The target is RsfS from Eubacteriales, a ribosomal silencing factor that keeps the two subunits of the bacterial ribosome from joining.

Target sequence: MEKMIKKIHELLLDKKAQDIVTLSLKEVTTIADYFIVATGTSSTHINALSEHIEKELAKEHVYPKHKEGKLRGEWVLMDYTDIVIHIFNKELRSYYDLERIWNDAKRIEI

The site spans strands, helices and loops, and the binder is an antibody Fv made of a VH and a VL chain.

Starting design: VH: EVQLVESGGGLVQPGGSLKLSCAASGFTISKEFMNWVRQAPGKGLEWVARINSKWLGSDTYYADSVKDRFTISRDDSKNTAYLQMNNLKTEDTAVYYCARLEIFDTFGFDYWGQGTLVTVSS VL: QTVVTQEPSLTVSPGGTVTLTCGSSTGAVTTGNYPNWVQQKPGQAPRGLIGSTSNRVSGTPARFSGSLLGGKAALTLSGVQPEDEAEYYCLLLGSSYDVFGGGTKLTVL

Folding the sequences together gives this model.
Amino acid sequence: MEKMIKKIHELLLDKKAQDIVTLSLKEVTTIADYFIVATGTSSTHINALSEHIEKELAKEHVYPKHKEGKLRGEWVLMDYTDIVIHIFNKELRSYYDLERIWNDAKRIEI
Amino acid sequence: EVQLVESGGGLVQPGGSLKLSCAASGFTISKEFMNWVRQAPGKGLEWVARINSKWLGSDTYYADSVKDRFTISRDDSKNTAYLQMNNLKTEDTAVYYCARLEIFDTFGFDYWGQGTLVTVSS
Amino acid sequence: QTVVTQEPSLTVSPGGTVTLTCGSSTGAVTTGNYPNWVQQKPGQAPRGLIGSTSNRVSGTPARFSGSLLGGKAALTLSGVQPEDEAEYYCLLLGSSYDVFGGGTKLTVL
Repeated sequence: MEKMIKKIHELLLDKKAQDIVTLSLKEVTTIADYFIVATGTSSTHINALSEHIEKELAKEHVYPKHKEGKLRGEWVLMDYTDIVIHIFNKELRSYYDLERIWNDAKRIEI
Repeated sequence: EVQLVESGGGLVQPGGSLKLSCAASGFTISKEFMNWVRQAPGKGLEWVARINSKWLGSDTYYADSVKDRFTISRDDSKNTAYLQMNNLKTEDTAVYYCARLEIFDTFGFDYWGQGTLVTVSS
Repeated sequence: QTVVTQEPSLTVSPGGTVTLTCGSSTGAVTTGNYPNWVQQKPGQAPRGLIGSTSNRVSGTPARFSGSLLGGKAALTLSGVQPEDEAEYYCLLLGSSYDVFGGGTKLTVL
């Protein structure tokens, strides 16, 4: 789990994602163990981040259970079961503010 | 195919209570935003309440006109949303629609039910 | 409290072009309000047309287009058909609650 989080964090950094935050939900809810939240600067950038993660994880036979948002590229959600990746544009990240919604979640330093 | 079917409407006296149901099929209700919208006779649409997806903590929001009297909820095992209406007033008389707000690609109200009539009268 | 304002009624000839507008009492409408357009024909349930300013939902005919115009949301119908006679509601999304406009009655003559 920690190894997979570090890998996803590195993949996001490789493609210049902004404001990468990892939240532990293990003591808060059963919907996932971790959220990884990042900001992309454009729909093209957000989709490139998502595609990069998907391609690199597929090399290790890790596939998402569910994906949403690629058509518009404003909020892309990648559900890897225990880890859910959220890539927002700046406006939607501020609008939904997952860190406030999940304020009981522990912030994990990578 | 996506369907939304409301039920539970009827005639009730002022001060009474009703619980509306919105049964969903063709999608997983906990992964979407679900809304109640009402329309009083001869009037326009009024947004009533929203429950956000599980990804956003299933947070709930209400119009000022119904706050503290109405409660939106969701039962994931039944794929059904609810609107508990307490302390009903004559101005709550309306057709109540449930609607899905698609939030990833369109940010649009893409599916609506046919509505259920609530009449609050002495 | 936010008030969302629409023209009460508009008339257009079949084949014509008409633009409906949607303004906010709190200031200029932006993409951050995620303007929605909803159609309702007499005796029927509402039907979503447009989300997030310009995004047609599934089944919305191409003659419907959404935009921002002069600090308002706008719905433009090009090549209007008789079946487009309906009431059209604008909806502006907020972070904690949403507001419908009063609706525009579109008559096709």

Residues are numbered sequentially along each chain. The target's strands supply Phe35, Trp75, Leu77 and Val84, and its helices add Leu92, Tyr95, Tyr96, Leu98 and Ile101. Alongside these largely nonpolar residues are His66, Glu68, Glu91 and a loop running from Gly69 to Arg72. All structures here are computed models, and all binding outcomes are predictions drawn from them, not measurements.

In the starting complex, VH Trp55 of CDR-H2 lies against the target's Phe35, Leu77 and Val84, while VH Leu56 sits between strand and helix. CDR-H3 stretches across the target's Trp75 to the loop, and VL meets the target at Arg72, Leu92 and Tyr95. This design serves as the current lead until a trial improves on it.

The first trial combines VH K54I, F104A, D105E and F107M, and it comes out far behind in the prediction. In the lead, VH Lys54 only grazes the target, but VH Phe104 rests on the target's Glu68, Gly69, Trp75 and Leu77, VH Asp105 hydrogen-bonds to the loop backbone, and VH Phe107 touches the target's Leu92 and Tyr96. The variant cannot be placed reliably on the target, and no one swap can be blamed.

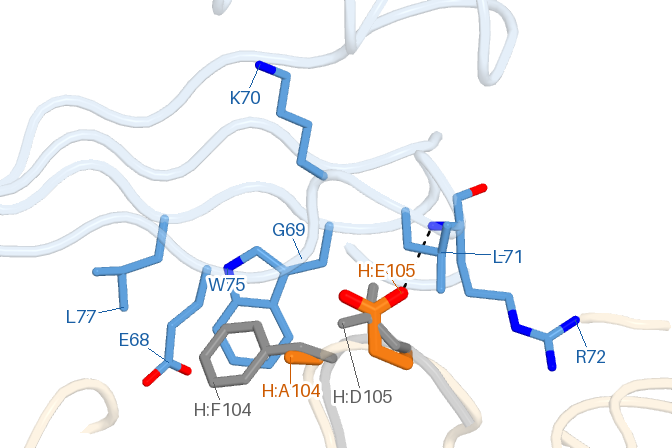
VH D105E and F104A, with old side chains in gray and new ones in orange, beside target Glu68 to Arg72, Trp75 and Leu77 in blue. Dashes in these pictures mark polar contacts in a single prediction; the description keeps to bonds found in a majority of the models.

VH F104M, tried alone, is expected to hurt greatly. Methionine is still hydrophobic, but it offers a flexible chain where a flat ring lay against the target's Trp75 and Leu77. No dependable binding geometry emerges, which suggests that nonpolar character alone is not enough here.

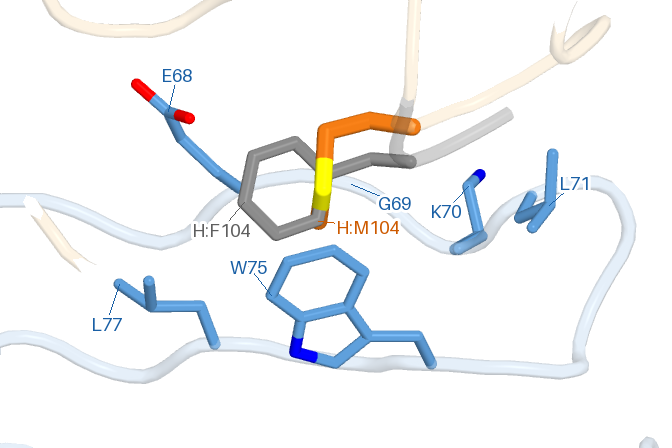
VH F104M near target Glu68, Gly69, Trp75 and Leu77.

The next trial joins VH F104N to VL Y34W, N55Y and G94F, and is computed to be unfavorable. Besides removing the VH ring, it enlarges VL residues that touch the target's Leu92 and hydrogen-bond to its Arg72 and Tyr95. The modeled complex is too uncertain to show what takes the place of those contacts.

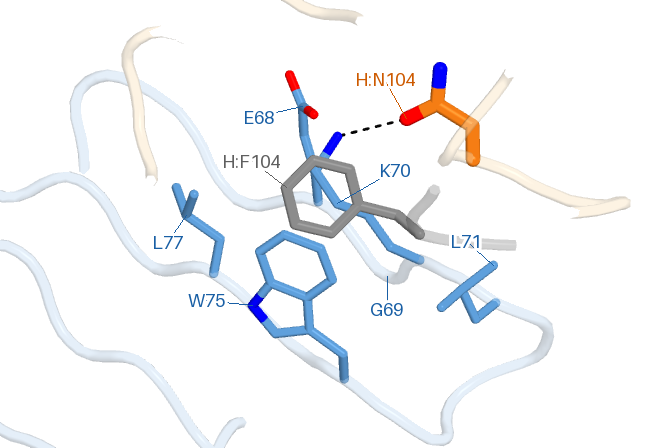
VH F104N with target Glu68 to Leu71, Trp75 and Leu77.

With VH I103D, the design falls far behind in the prediction. This CDR-H3 isoleucine leans on the target's Trp75, and the variant finds no well-defined placement. A likely reason is that aspartate gives up the nonpolar contact and brings a carboxylate, which is costly to strip of water, up to an indole ring.

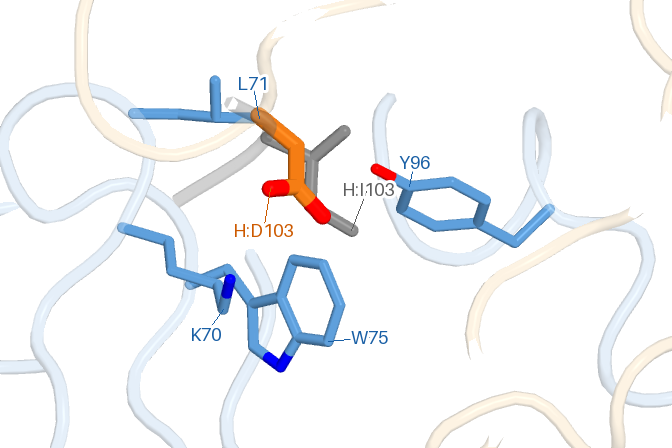
VH I103D beside target Leu71, Trp75 and Tyr96.

On its own, VH K54I is expected to help, and it becomes the current lead. Lysine and isoleucine at this CDR-H2 position both only brush the target's Ile31 and Trp102, so the contacts do not explain the gain, although an uncharged side chain may suit those nonpolar neighbors. The same swap is part of the first trial, which shows how a combination can conceal a useful change.

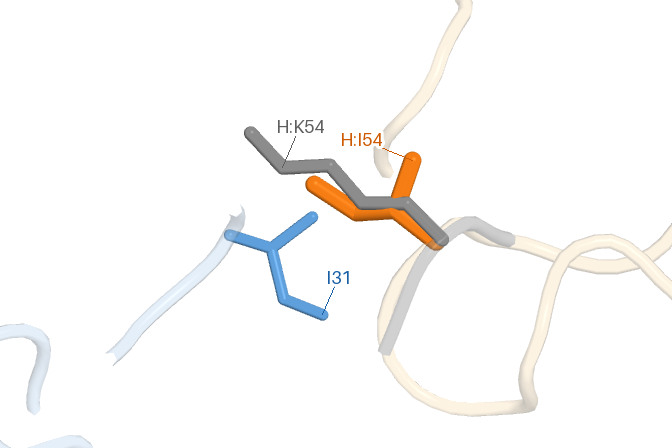
VH K54I next to target Ile31.

Made on this new lead, VH F104Q is computed to be strongly unfavorable. A polar amide replaces the ring that covers the target's Trp75 and Leu77, and the model no longer settles on a complex. The loss of a broad, rigid packing surface is a plausible cause.

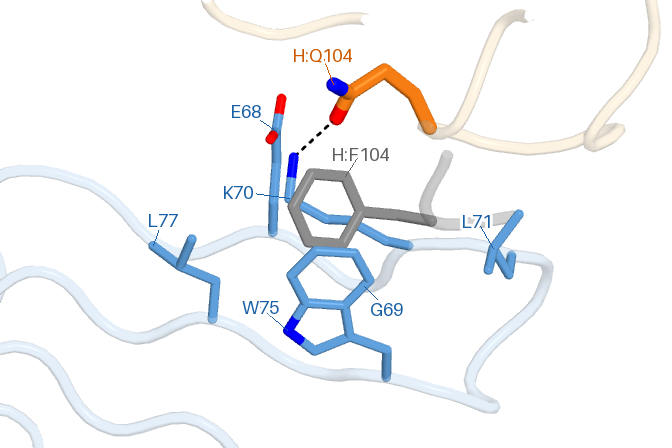
VH F104Q among target Glu68, Gly69, Trp75 and Leu77.

VH L56F comes out well behind the current lead in the prediction. The leucine nestles among the target's Trp75, Tyr96, Leu98 and Ile101. Phenylalanine matches that chemistry but is larger and flatter, so it may not fit the space. The variant's position is too doubtful to confirm a clash.

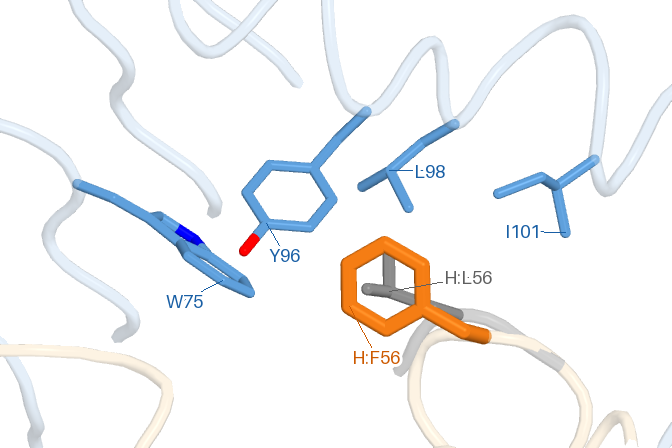
VH L56F with target Trp75, Tyr96, Leu98 and Ile101.

Taken together, VH L56Y, G57S and F104W and VL G32D are expected to hurt badly. Two closely packed side chains grow at once. Two glycines also gain side chains, VH Gly57 near the target's Ile101 and Trp102 and VL Gly32 near its Glu91 and Tyr95. Crowding is a reasonable guess, but there is no trustworthy structure and the effects cannot be separated.

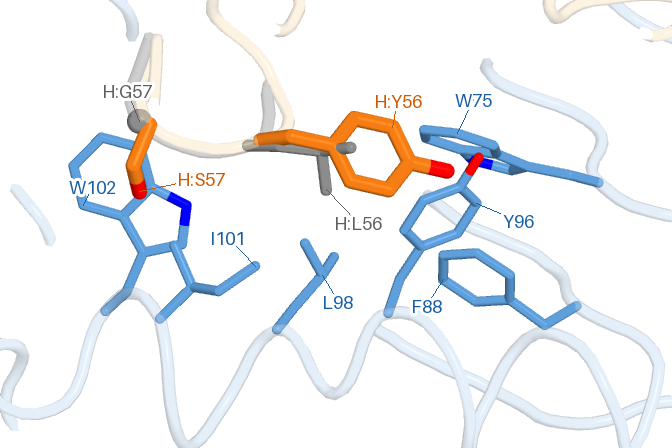
VH L56Y and G57S, laid onto the earlier design's pose, with target Trp75, Tyr96, Leu98, Ile101 and Trp102.

VH G57A is computed to be favorable and joins K54I in the current lead. Where glycine hardly reaches the target's Ile101 and Trp102, alanine rests against Trp102, so its methyl group probably fills a small gap. Elsewhere, VH Glu102 no longer lies close to the target's Glu68, which may ease repulsion between the two acids.

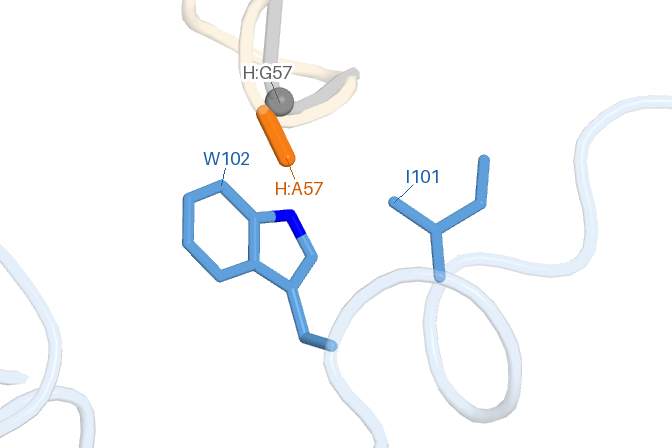
VH G57A beside target Ile101 and Trp102.

VH F104Q is tried again on the updated lead and lands far behind in the prediction. Here the contacts can be read: glutamine hydrogen-bonds to the target's Lys70 and pairs backbone to backbone with its Leu71, but the ring's packing on Trp75 and Leu77 is gone. VH Trp55 also loses the target's Trp75 and His86, and VH Leu56 loses its Ile101. A new salt bridge from VH Asp105 to the target's Arg72 and a contact from VH Phe107 to its Leu71 apparently cannot repay these losses.

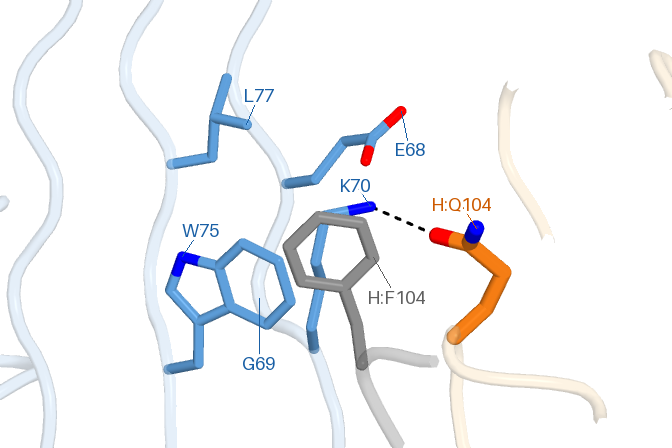
VH F104Q near target Glu68, Lys70, Trp75 and Leu77.

The swap VH D105F is expected to hurt. Phenylalanine still lies against the target's Leu71 and Arg72, but the hydrogen bonds that aspartate makes with Arg72 disappear, suggesting that this loop wants a polar partner. Farther off, VL Tyr34 loses the target's Leu92, and the target's Tyr95 trades contact with VH Phe107 for contact with VL Ser95.

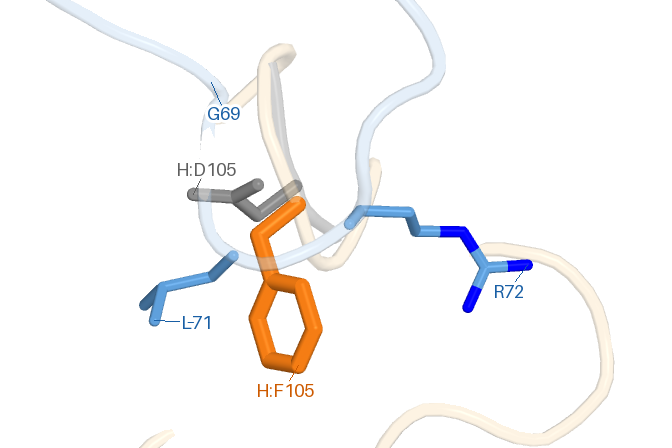
VH D105F with target Gly69, Leu71 and Arg72.

VH L56S is computed to be very unfavorable. Leucine fits against the target's Tyr96, Leu98 and Ile101, whereas the short, polar serine only skims them. Read alongside L56F, this points to a hydrophobic pocket that can be underfilled as well as overfilled.

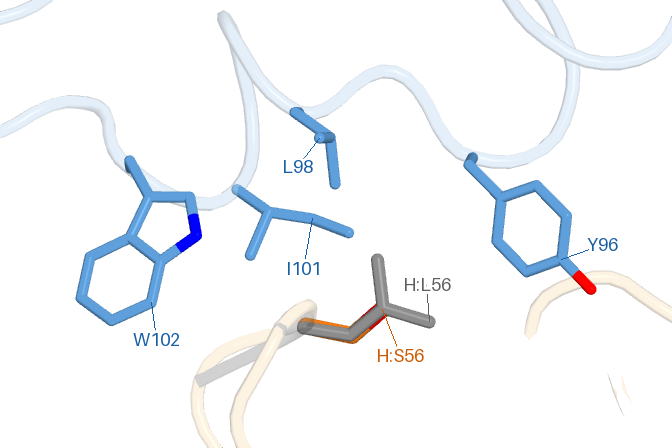
VH L56S among target Tyr96, Leu98, Ile101 and Trp102.

VL G32A leaves the prediction essentially unchanged and is not kept. This CDR-L1 glycine has only marginal contact with the target's Glu91 and Tyr95, and alanine makes no lasting contact at all. Unlike the methyl added at VH position 57, this one seems to find nothing to rest on.

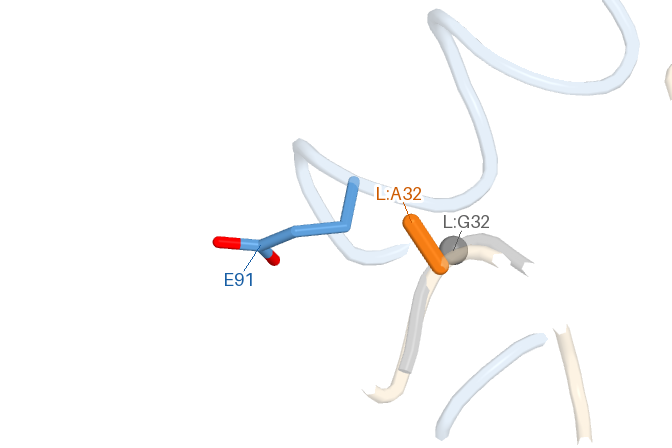
VL G32A near target Glu91.

A trial combining VH K31Y, I103P, D105E and T106Q comes out ahead in the prediction, and all four swaps enter the current lead. In CDR-H1, VH Tyr31 lies against the target's His66, which lysine scarcely reached. VH Pro103 keeps the contact with the target's Trp75 and may stiffen CDR-H3, while VH Gln106, like the threonine before it, has no stable partner on the target.

VH Glu105 is one methylene longer than aspartate, and its side chain hydrogen-bonds along the target's backbone from Gly69 to Arg72, where aspartate engaged only Arg72. A run of backbone NH groups can cradle a carboxylate, making this an attractive explanation, though no swap is isolated here. The predicted gain comes despite VH Glu102 again approaching the target's Glu68.

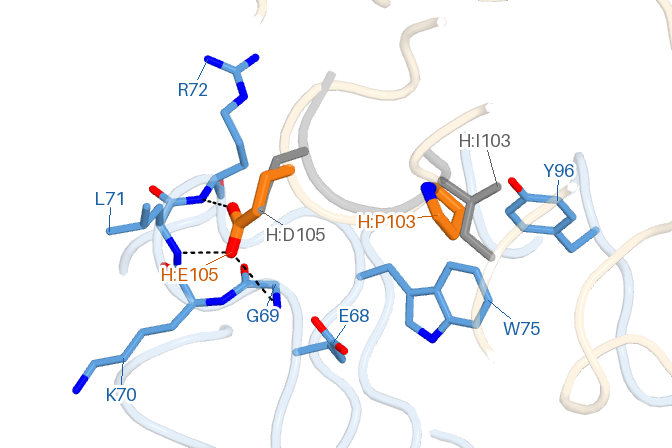
VH D105E and I103P with target Glu68 to Arg72, Trp75 and Tyr96.

In this remodeled CDR-H3, VH F104Q is expected to hurt once more. Glutamine touches the target's Trp75 and hydrogen-bonds to its backbone, but gives up phenylalanine's contacts with the target's Glu68 and Leu77. An added hydrogen bond again seems a poor exchange for the ring's wider coverage.

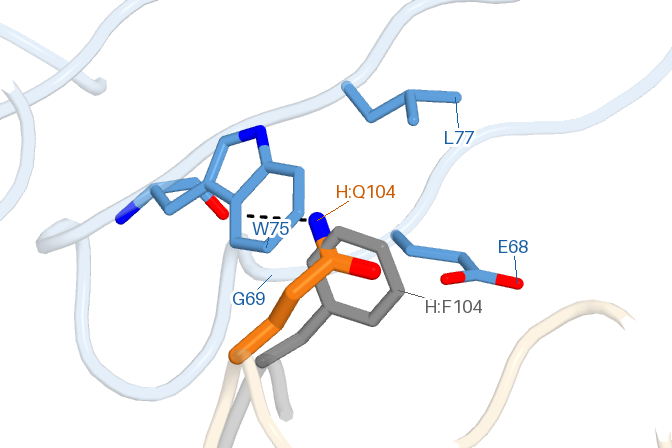
VH F104Q beside target Glu68, Gly69, Trp75 and Leu77.

VH Y31R comes out level in the prediction, so tyrosine stays. Arginine preserves the packing against the target's His66 and adds a hydrogen bond to it, with no evident benefit. Both side chains end in a flat group, which may be all that this contact requires.

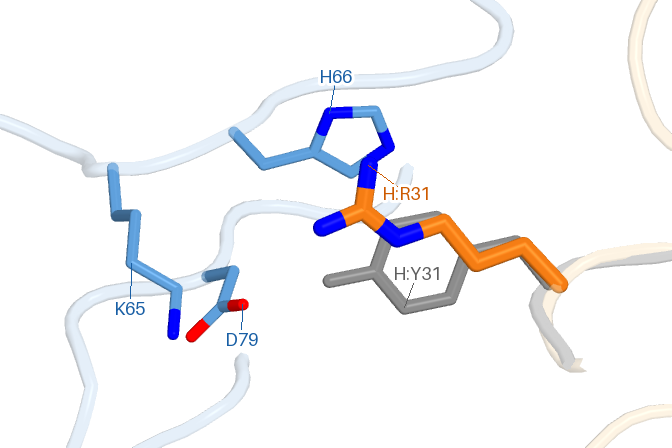
VH Y31R with target Lys65, His66 and Asp79.

VH F104Y is computed to be about neutral, and the current lead keeps phenylalanine. Tyrosine still covers the target's Glu68 and Trp75, though it loses Leu77, and VH Leu56 slips away from the target's Trp75. It is the only replacement tried here that holds its ground, supporting the inference that the position favors a six-membered aromatic ring.

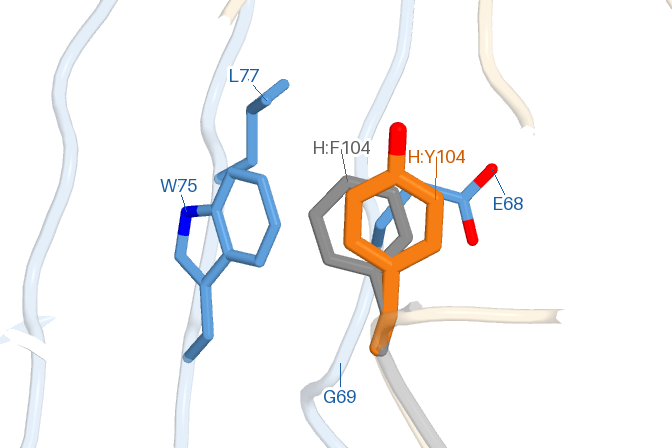
VH F104Y near target Glu68, Gly69, Trp75 and Leu77.

The best design overall carries VH K31Y, K54I, G57A, I103P, D105E and T106Q, with VL unchanged. It comes out far ahead of the starting design in the prediction, and its interface is modeled with confidence.

Final design: VH: EVQLVESGGGLVQPGGSLKLSCAASGFTISYEFMNWVRQAPGKGLEWVARINSIWLASDTYYADSVKDRFTISRDDSKNTAYLQMNNLKTEDTAVYYCARLEPFEQFGFDYWGQGTLVTVSS VL: QTVVTQEPSLTVSPGGTVTLTCGSSTGAVTTGNYPNWVQQKPGQAPRGLIGSTSNRVSGTPARFSGSLLGGKAALTLSGVQPEDEAEYYCLLLGSSYDVFGGGTKLTVL

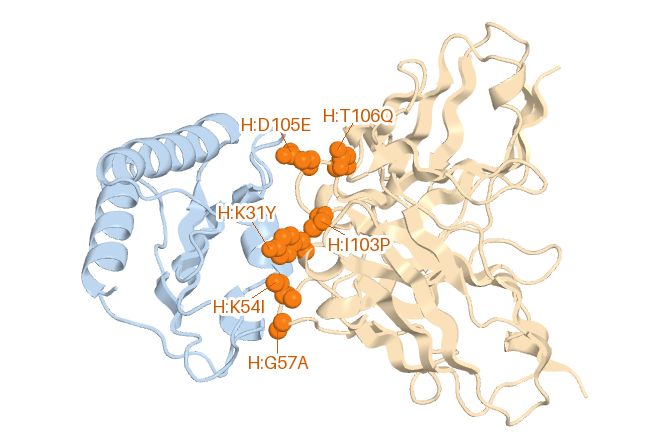
The whole final complex, with the target in pale blue, the binder in pale orange and the side chains that differ from the start as orange spheres.

Against this face of RsfS, the predictions favor a closely fitted nonpolar core. VH Trp55, which no trial alters, spreads over the target's strands. VH position 56 does best with leucine in the pocket formed by the target's Trp75, Tyr96, Leu98 and Ile101, and VH position 104 with phenylalanine or tyrosine against Trp75. VH position 103 accommodates isoleucine or proline on that same tryptophan.

Around the core, the predictions favor isoleucine at VH 54, which meets the target's Ile31 in the final model, and alanine at VH 57 against its Trp102. They also favor a carboxylate at VH 105 for the backbone of the target's Gly69 to Arg72 loop, with glutamate in the best combination. Tyrosine and arginine serve about equally at VH 31, and the original VL supplies hydrogen bonds to the target's Arg72, Glu91 and Tyr95.

The swaps to avoid, by these predictions, are an aromatic or small polar residue at VH 56, an acid at VH 103, a nonaromatic residue at VH 104 and a hydrophobic ring at VH 105. New polar contacts are not expected to make up for packing lost around the target's Trp75.